An asparagine lay at the heart of the binding site on the target, a phage protein from Listeriaceae, where it met polar side chains from the binder's first helix. A hydrophobic patch and an acidic stretch made up much of the remaining site. The binder was a 75-residue minibinder. All structures and changes in binding described here were predicted by computer, and none was measured in the laboratory.

Target sequence: MGFTVNIGEKAYEVKANFRMVQDVENNLSTIKDGVNNLDGARILYMSIQNESINALVNIIQYGINRNVRPGVNEIEDFLDQKMQSEEDIETMFSLALGCLEESGFFKQARTQLIQQLEAEKNTQEMAEEFKKRGAKGLETISKLSKPAVDTTLISNQ

Starting binder sequence: DDDIFDAESSQEMNNILLRIQLLKQERGNNPRLIRLLKRLLRRMKRRIARGSVSPSTKRQFRRAERAFKRVEEEQ

Here is the predicted structure of the unmutated complex.
Amino acid sequence: MGFTVNIGEKAYEVKANFRMVQDVENNLSTIKDGVNNLDGARILYMSIQNESINALVNIIQYGINRNVRPGVNEIEDFLDQKMQSEEDIETMFSLALGCLEESGFFKQARTQLIQQLEAEKNTQEMAEEFKKRGAKGLETISKLSKPAVDTTLISNQ
Amino acid sequence: DDDIFDAESSQEMNNILLRIQLLKQERGNNPRLIRLLKRLLRRMKRRIARGSVSPSTKRQFRRAERAFKRVEEEQ
Repeated sequence: MGFTVNIGEKAYEVKANFRMVQDVENNLSTIKDGVNNLDGARILYMSIQNESINALVNIIQYGINRNVRPGVNEIEDFLDQKMQSEEDIETMFSLALGCLEESGFFKQARTQLIQQLEAEKNTQEMAEEFKKRGAKGLETISKLSKPAVDTTLISNQ
Repeated sequence: DDDIFDAESSQEMNNILLRIQLLKQERGNNPRLIRLLKRLLRRMKRRIARGSVSPSTKRQFRRAERAFKRVEEEQ
């Protein structure tokens, strides 16, 4: 599924697919004693839930196909233009979270993070808040990423 | 320990500090980066006020605030 961003004069599709998860694990995971912990997807999910603007940049960057991916500065310019109000910022976060929530490739990372947070009494409230925001994100992406549907006819001509 | 909460906040702070360093290299002459950093710092400050970061992250944040203010004032 995913959503579209218009950066400059080009439209790009942001999709949370398998390639995106690979890029995220390779670039955002912690390294311990030279070993990749493969926690990048969980970190990104937590970052977007914490409304990190850096997480928005990462989702757009890695969610776009490598062959056509805009530069980080172009993505930051796009976000600067889109973020004219707190409402716009919250809509962007909700849309990006919805993108991760609908993805089967982020399901394991989301499940692991939520279970980890639920297992510790100090973070149980955070786990519930993340679930609520996730449900809202799914509503947001369903509303804003709907493909144009030809409701008149299914026709080649 | 692989505390995902600390890993996430540390990565966020490392990103902020990197951008402050980039702004310094441009002698503070980057209005877009200044606006981005102001938003990043404000949002991290709100996270800290909610008590959801470690003391180490709080210290990193205060250092980042001072560094950003210094670069901004040199303009």

In the starting design, helix 1 placed I4 and F5 on the hydrophobic patch around target M46, while its E12, N15 and R19 reached that asparagine, N54. Helix 2 presented arginines to target E51, E76, D77, D80 and E86. Each mutant of the binder was made from, and compared with, the best design so far.

## Mutant 1: R35K and R46L

The R35K/R46L mutant, built from the starting design, was predicted to be much the weaker binder. On helix 2, R35 had formed a salt bridge with target D80, while R46 only grazed target E86. The mutant could not be placed reliably on the target. Lysine keeps the charge but has less reach than arginine, and leucine has no charge, so either mutation could have been responsible.

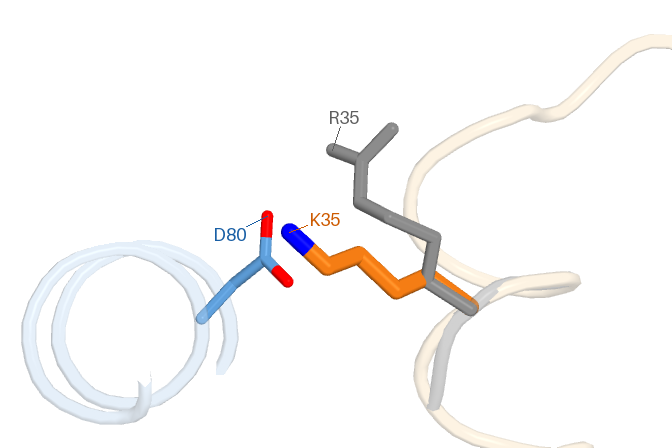
R35K near target D80, overlaid on the earlier pose, with the old side chain gray, the new one orange and the target blue. These views use one predicted model apiece and draw its polar contacts as dashes; a bond that most other predictions lack is treated as absent in the text.

## Mutant 2: E8S and R35H

E8S with R35H made for a far worse predicted binder. E8, on helix 1, had rested against target I43, M46 and S47 and hydrogen-bonded to S47 and N50. No dependable binding arrangement emerged. Serine is probably too short to span those residues, and the mostly neutral histidine is a poor partner for target D80.

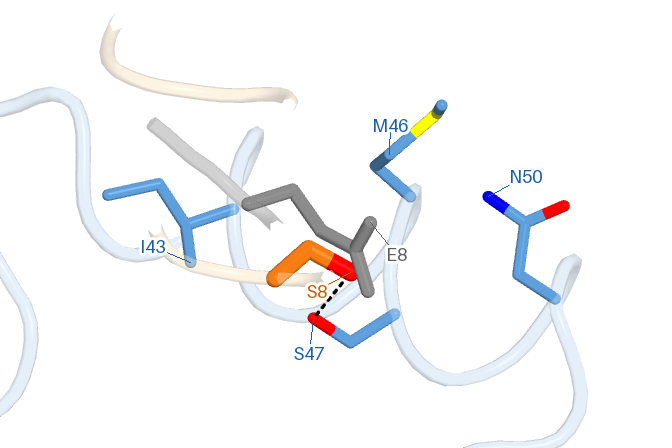
E8S with target I43, M46, S47 and N50.

## Mutant 3: Q11F and R32T

The complex bearing Q11F and R32T was predicted to be far looser than the starting one. Q11, on helix 1, had hydrogen-bonded to the backbone of target L28, and R32, on helix 2, had paired with target E76 and D77. The mutant's position was uncertain. Phenylalanine cannot supply that hydrogen bond, nor threonine those salt bridges, but their effects were not separated.

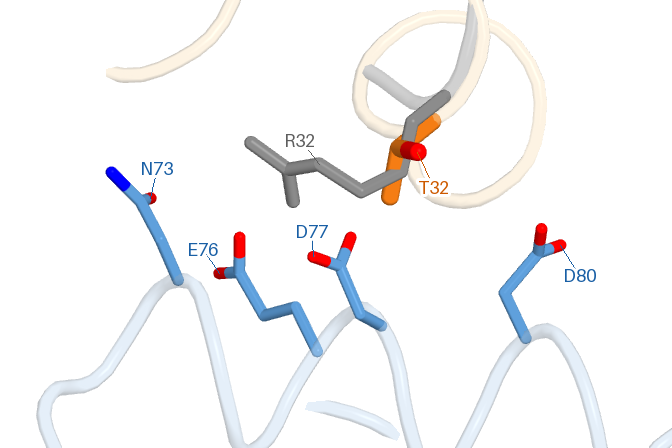
R32T on the earlier pose, with target N73, E76, D77 and D80.

## Mutant 4: E12K and L40K

The E12K/L40K mutant was computed to bind far more weakly than the starting design, which remained the best so far. E12, on helix 1, had hydrogen-bonded to target S52 and N54, and L40, on helix 2, had leaned on target I53. No convincing complex formed. Added positive charge may have been hard to accommodate beside an isoleucine and the binder's many arginines.

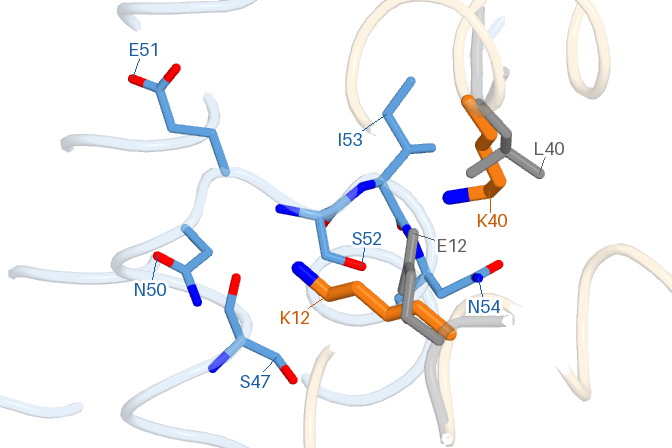
E12K and L40K on the earlier pose, near target S52, I53 and N54.

## Mutant 5: L40Q

L40Q made for a better predicted binder and was carried forward. Glutamine lay against target I53, as leucine had. Elsewhere, binder N15 gained a hydrogen bond to target N54 as binder E12 lost its hold on that residue. Binder R43 reached target I89 but gave up a hydrogen bond to the backbone of target E51. A neutral amide may suit this partly polar surface, although these exchanges do not clearly explain the gain.

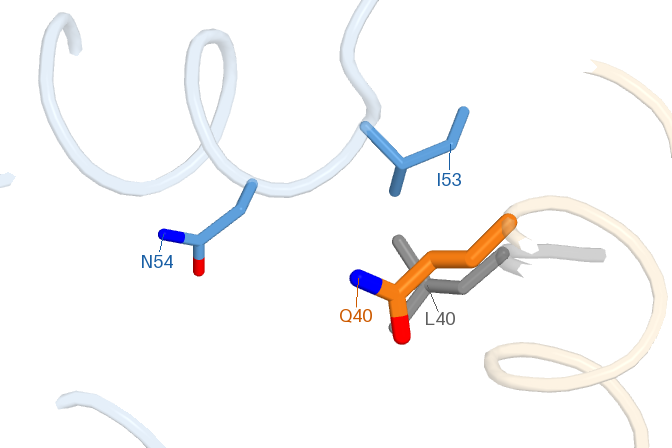
L40Q with target I53 and N54.

## Mutant 6: I4E and R32A

With I4E and R32A, the modelled complex was much looser than with the L40Q design. I4, on helix 1, had nestled among target I43, M46 and L113, while R32 had bridged to target E76 and D77 and bonded to the N73 backbone. The mutant had no well-defined placement. Putting a charge in a hydrophobic patch and deleting salt bridges were both plausible costs.

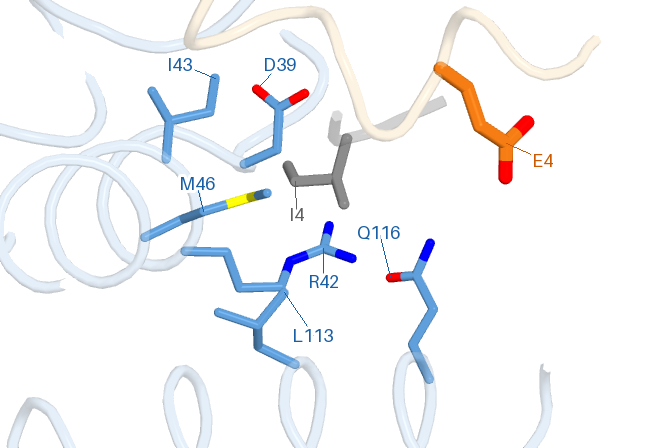
I4E on the earlier pose, near target R42, I43, M46 and L113.

## Mutant 7: I4E and R32K

The I4E/R32K mutant, also built from the L40Q design, was predicted to be far weaker. Its placement was again unresolved, although lysine preserved the positive charge that had faced target E76 and D77. This cast suspicion on the shared I4E mutation without isolating it, because lysine may not reproduce arginine's hydrogen bonding.

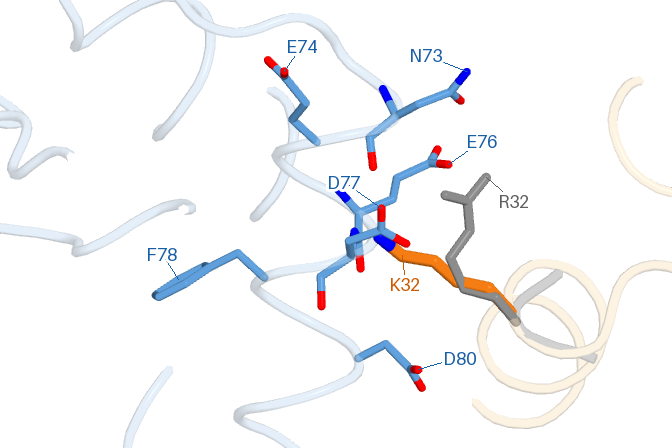
R32K on the earlier pose, near target N73, E76, D77 and D80.

## Mutant 8: F5L and R19S

Together, F5L and R19S gave a much worse computed binder. On helix 1, F5 had touched target M46, L117, T123 and M126, and R19 had hydrogen-bonded to target N54 and formed a salt bridge with E76. No new contacts could be assigned with confidence. Leucine remains hydrophobic, whereas serine loses both charge and reach, so R19S was the more drastic change chemically, though it was not tested alone.

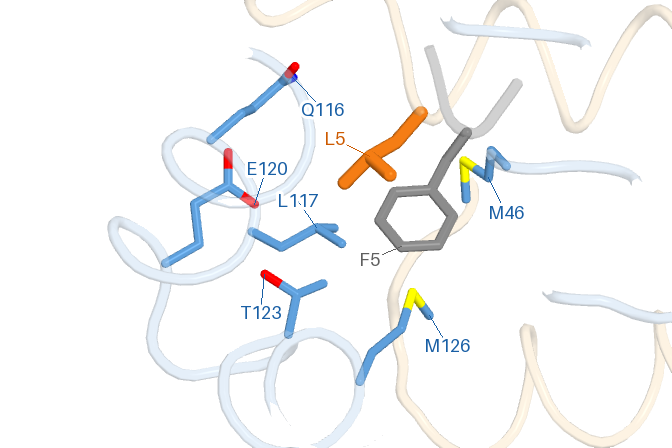
F5L near target M46, L117, T123 and M126.

## Mutant 9: R46F

The complex bearing R46F was expected to be far looser than with the best design so far. In the L40Q design, binder R46 formed a salt bridge with target E86, and with phenylalanine the binder found no reliable position. An uncharged, hydrophobic side chain probably suits this acidic edge poorly, which would also fit the mutant containing R46L.

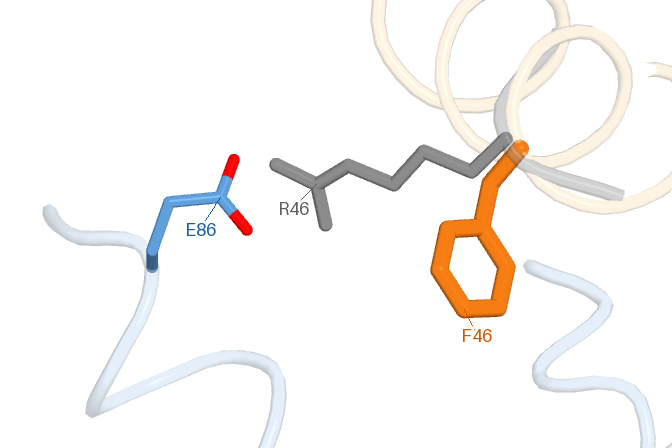
R46F on the earlier pose, with target E86.

## Mutant 10: R19E and R32S

The R19E/R32S mutant was predicted to be much weaker than the L40Q design. Both arginines had paired with target E76, and without them the binder shifted. E19 now met target I53 and its backbone, and S32 hydrogen-bonded to the backbone of target M83. Binder L36 gained contact with target E51 and F93, but binder E8 lost its packing against target I43 and S47. The new contacts apparently could not replace the lost attraction to the acidic stretch.

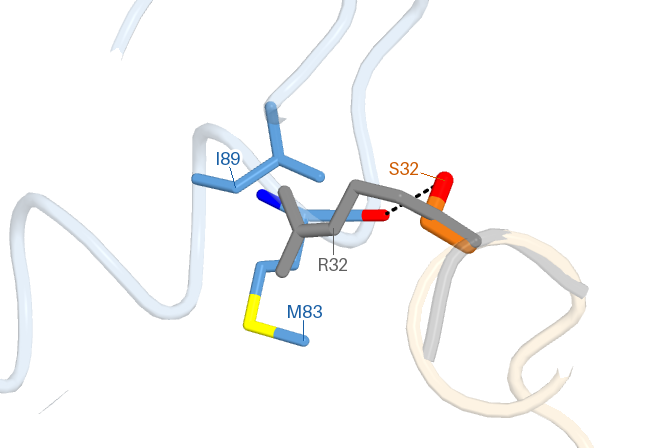
R32S with target M83 and I89, the old binder overlaid on the new pose.

## Mutant 11: E8M

E8M made for a far worse binder in the prediction. Methionine lay against target M46, S47 and N50 but lacked glutamate's hydrogen bonds to S47 and N50 and its contact with target I43. Binder R19 also lost its hydrogen bond to target N54. Together with the mutant containing E8S, this suggested that position 8 needs both length and a polar tip.

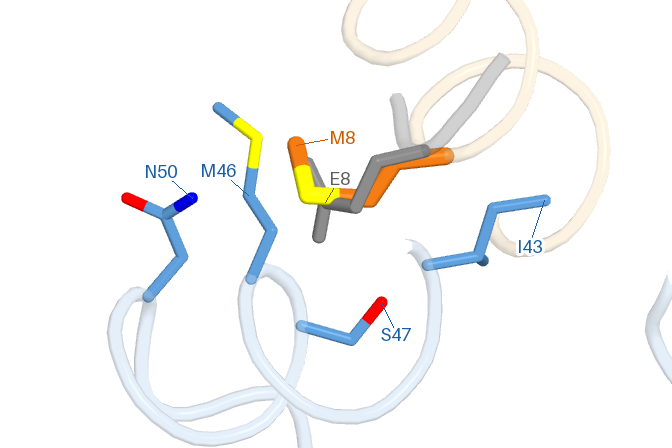
E8M with target I43, M46, S47 and N50.

## Mutant 12: A7D and N15D

With A7D and N15D, both on helix 1, the complex was computed to be much looser. A7 had only brushed target T30 and I43, whereas N15 had rested on target N54 and hydrogen-bonded to it. The mutant yielded no trustworthy arrangement. Aspartate at position 7 would bring charge near a hydrophobic residue, and at position 15 it would remove a hydrogen-bond donor; either may have mattered.

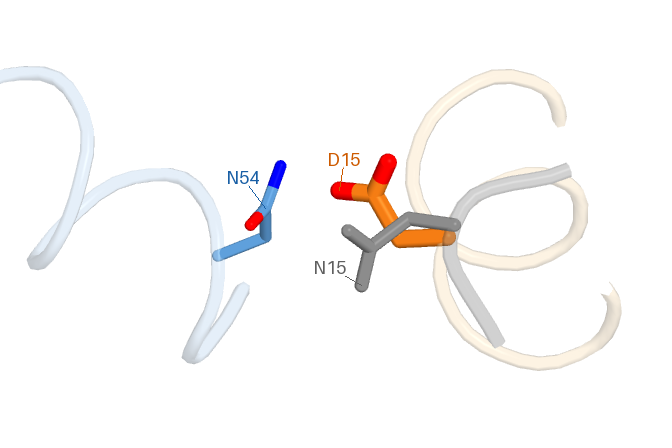
N15D on the earlier pose, with target N54.

## Mutant 13: F5I and Q11Y

The F5I/Q11Y mutant, built from the L40Q design, was predicted to be the stronger binder, and both mutations were kept. Q11 had touched target I43 and bonded to the L28 backbone. Y11 fitted against target L28, I43, S47, N54 and A55, hydrogen-bonding to the backbones of N54 and A55 and the side chains of N54 and N58. I5 retained only target M46 from the patch that F5 had covered, and binder R19 lost its hydrogen bond to target N54.

Tyrosine offers a broad ring for packing and a hydroxyl for polar partners, a plausible match for this mixed surface. The earlier Q11F lacked that hydroxyl, although it came with R32T. Here too the mutations came as a pair, so the gain could not be assigned to Q11Y alone.

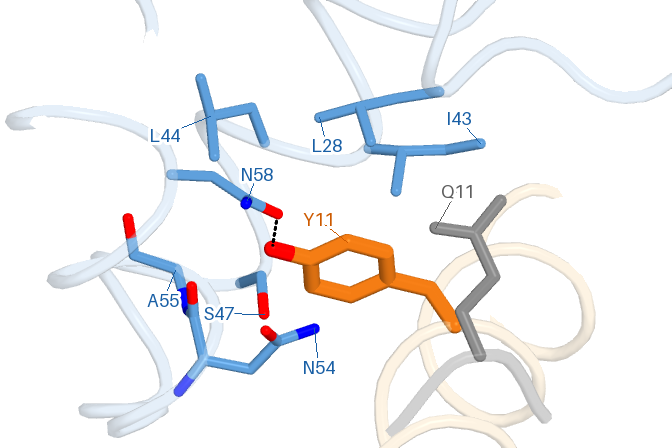
Q11Y with target L28, I43, L44, S47, N54, A55 and N58.

## Mutant 14: Y11H

Y11H gave a much worse predicted binder than the best design so far. Histidine kept no lasting contact with the target, the binder shifted, and its I4 left target L113. The smaller ring probably could not both fill the space beside target L28 and I43 and reach N54 and N58.

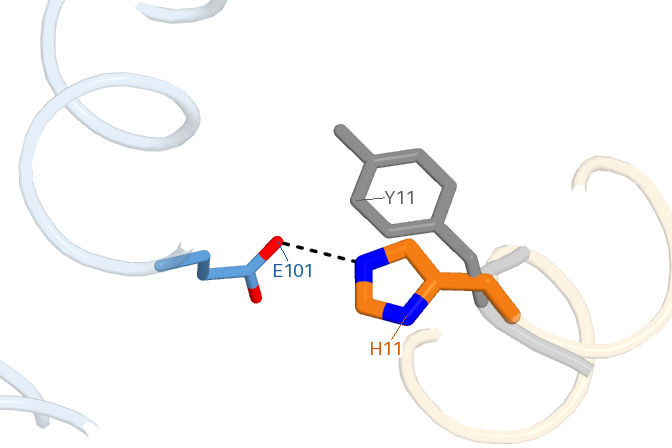
Y11H with target E101, the old binder overlaid on the new pose.

## Mutant 15: R46F and R47W

The complex bearing R46F and R47W was predicted to be far looser. On helix 2, R47 had lain against target N50, while R46 had no persistent target contact in this design. The mutant could not be positioned with confidence. A lost salt bridge therefore did not explain the result, although reduced positive charge or added aromatic bulk might have.

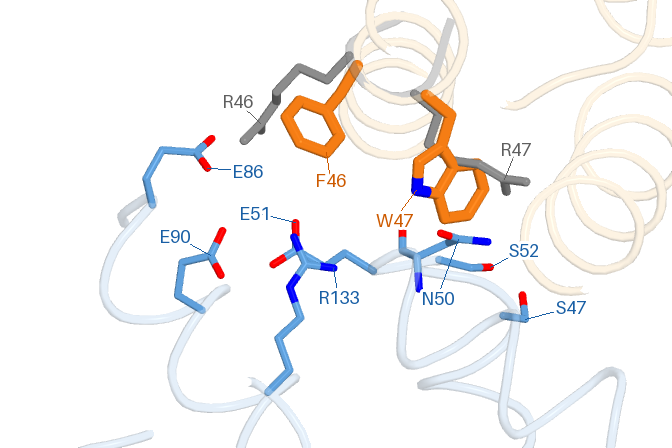
R46F and R47W on the earlier pose, near target N50, E51 and E86.

## Mutant 16: A7E

The A7E mutant was modelled as much weaker than the best design so far. A7 now sat directly against target I43, and its replacement left the complex poorly defined. A larger, acidic side chain may fit badly there, near target D39, as the mutant containing A7D had also hinted.

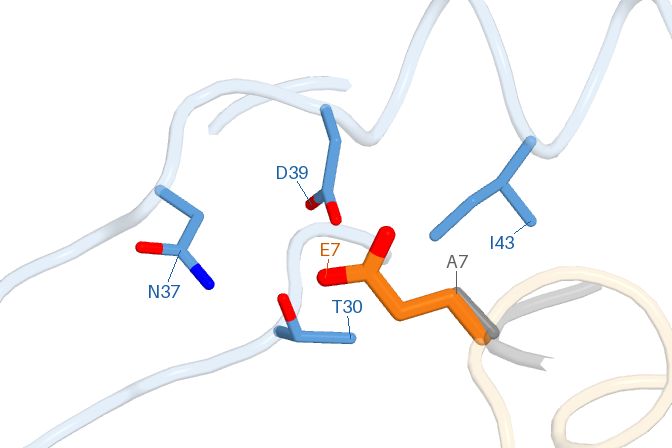
A7E on the earlier pose, with target T30, N37, D39 and I43.

## Mutant 17: E12L

E12L made for a far worse computed binder. E12 had hydrogen-bonded to target S52, and with leucine no credible binding mode appeared. Neither leucine nor the lysine tried earlier offers a hydrogen-bond acceptor, which this polar spot seemed to favor.

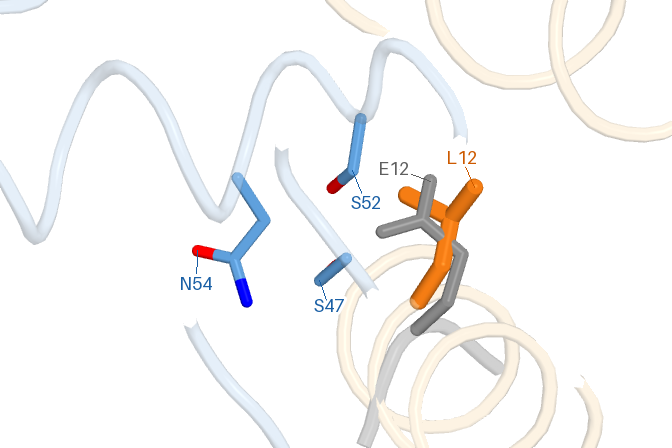
E12L on the earlier pose, with target S47, S52 and N54.

## Mutant 18: R32Q

With R32Q, the complex was expected to be much looser. R32 had lain along target E76, D77 and D80, forming salt bridges with E76 and D77, whereas glutamine merely skimmed D80. This single mutation suggested that a long, polar side chain was not enough here without a positive charge.

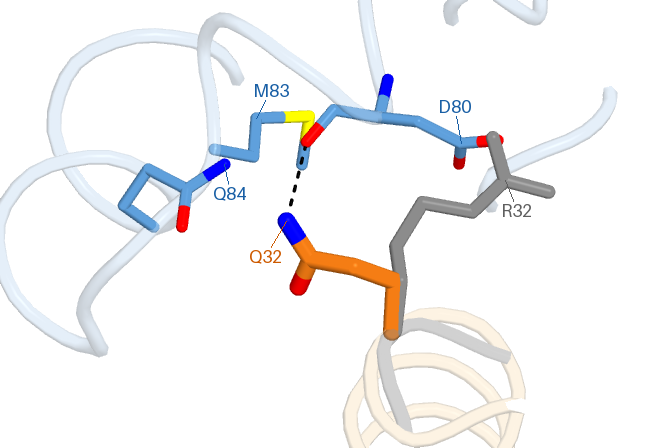
R32Q with target D80, M83 and Q84, the old binder overlaid on the new pose.

## The best design and what the target favored

The best design overall carried F5I, Q11Y and L40Q and was predicted to bind better than the starting design.

Final binder sequence: DDDIIDAESSYEMNNILLRIQLLKQERGNNPRLIRLLKRQLRRMKRRIARGSVSPSTKRQFRRAERAFKRVEEEQ

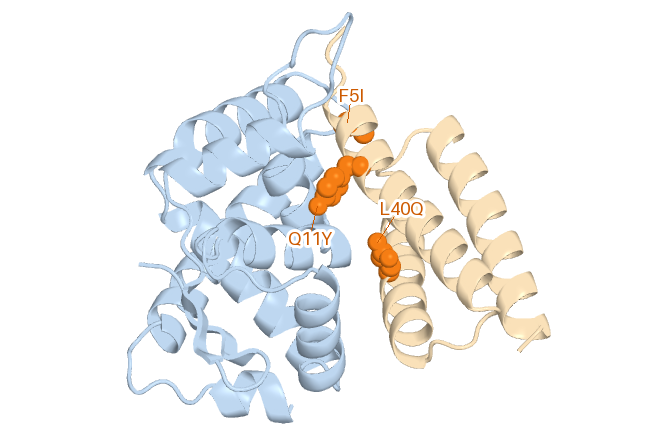
The whole final complex, with the target pale blue, the binder pale orange and the side chains changed by F5I, Q11Y and L40Q as orange spheres.

On binder helix 1, the predictions favored hydrophobic packing combined with well-placed hydrogen bonds. Positions 4 and 5 suited hydrophobic side chains against target L113 and M46, and position 7 a small one against target I43. Glutamates at 8 and 12 served target S47, N50 and S52, while tyrosine at 11 and asparagine at 15 engaged target N54.

Toward the target's acidic residues, the predictions favored arginine, most clearly at binder position 32 and also at 46. Support for R19 and R35 came from paired mutations, while binder R39 and R43 formed salt bridges but were never varied. At position 40, neutral glutamine was preferred to leucine beside target I53.

The changes to avoid, by these predictions, were removing arginines that face the acidic surface, putting acids at binder positions 4 or 7, making the glutamates at 8 or 12 hydrophobic, and shortening the tyrosine at 11 to histidine.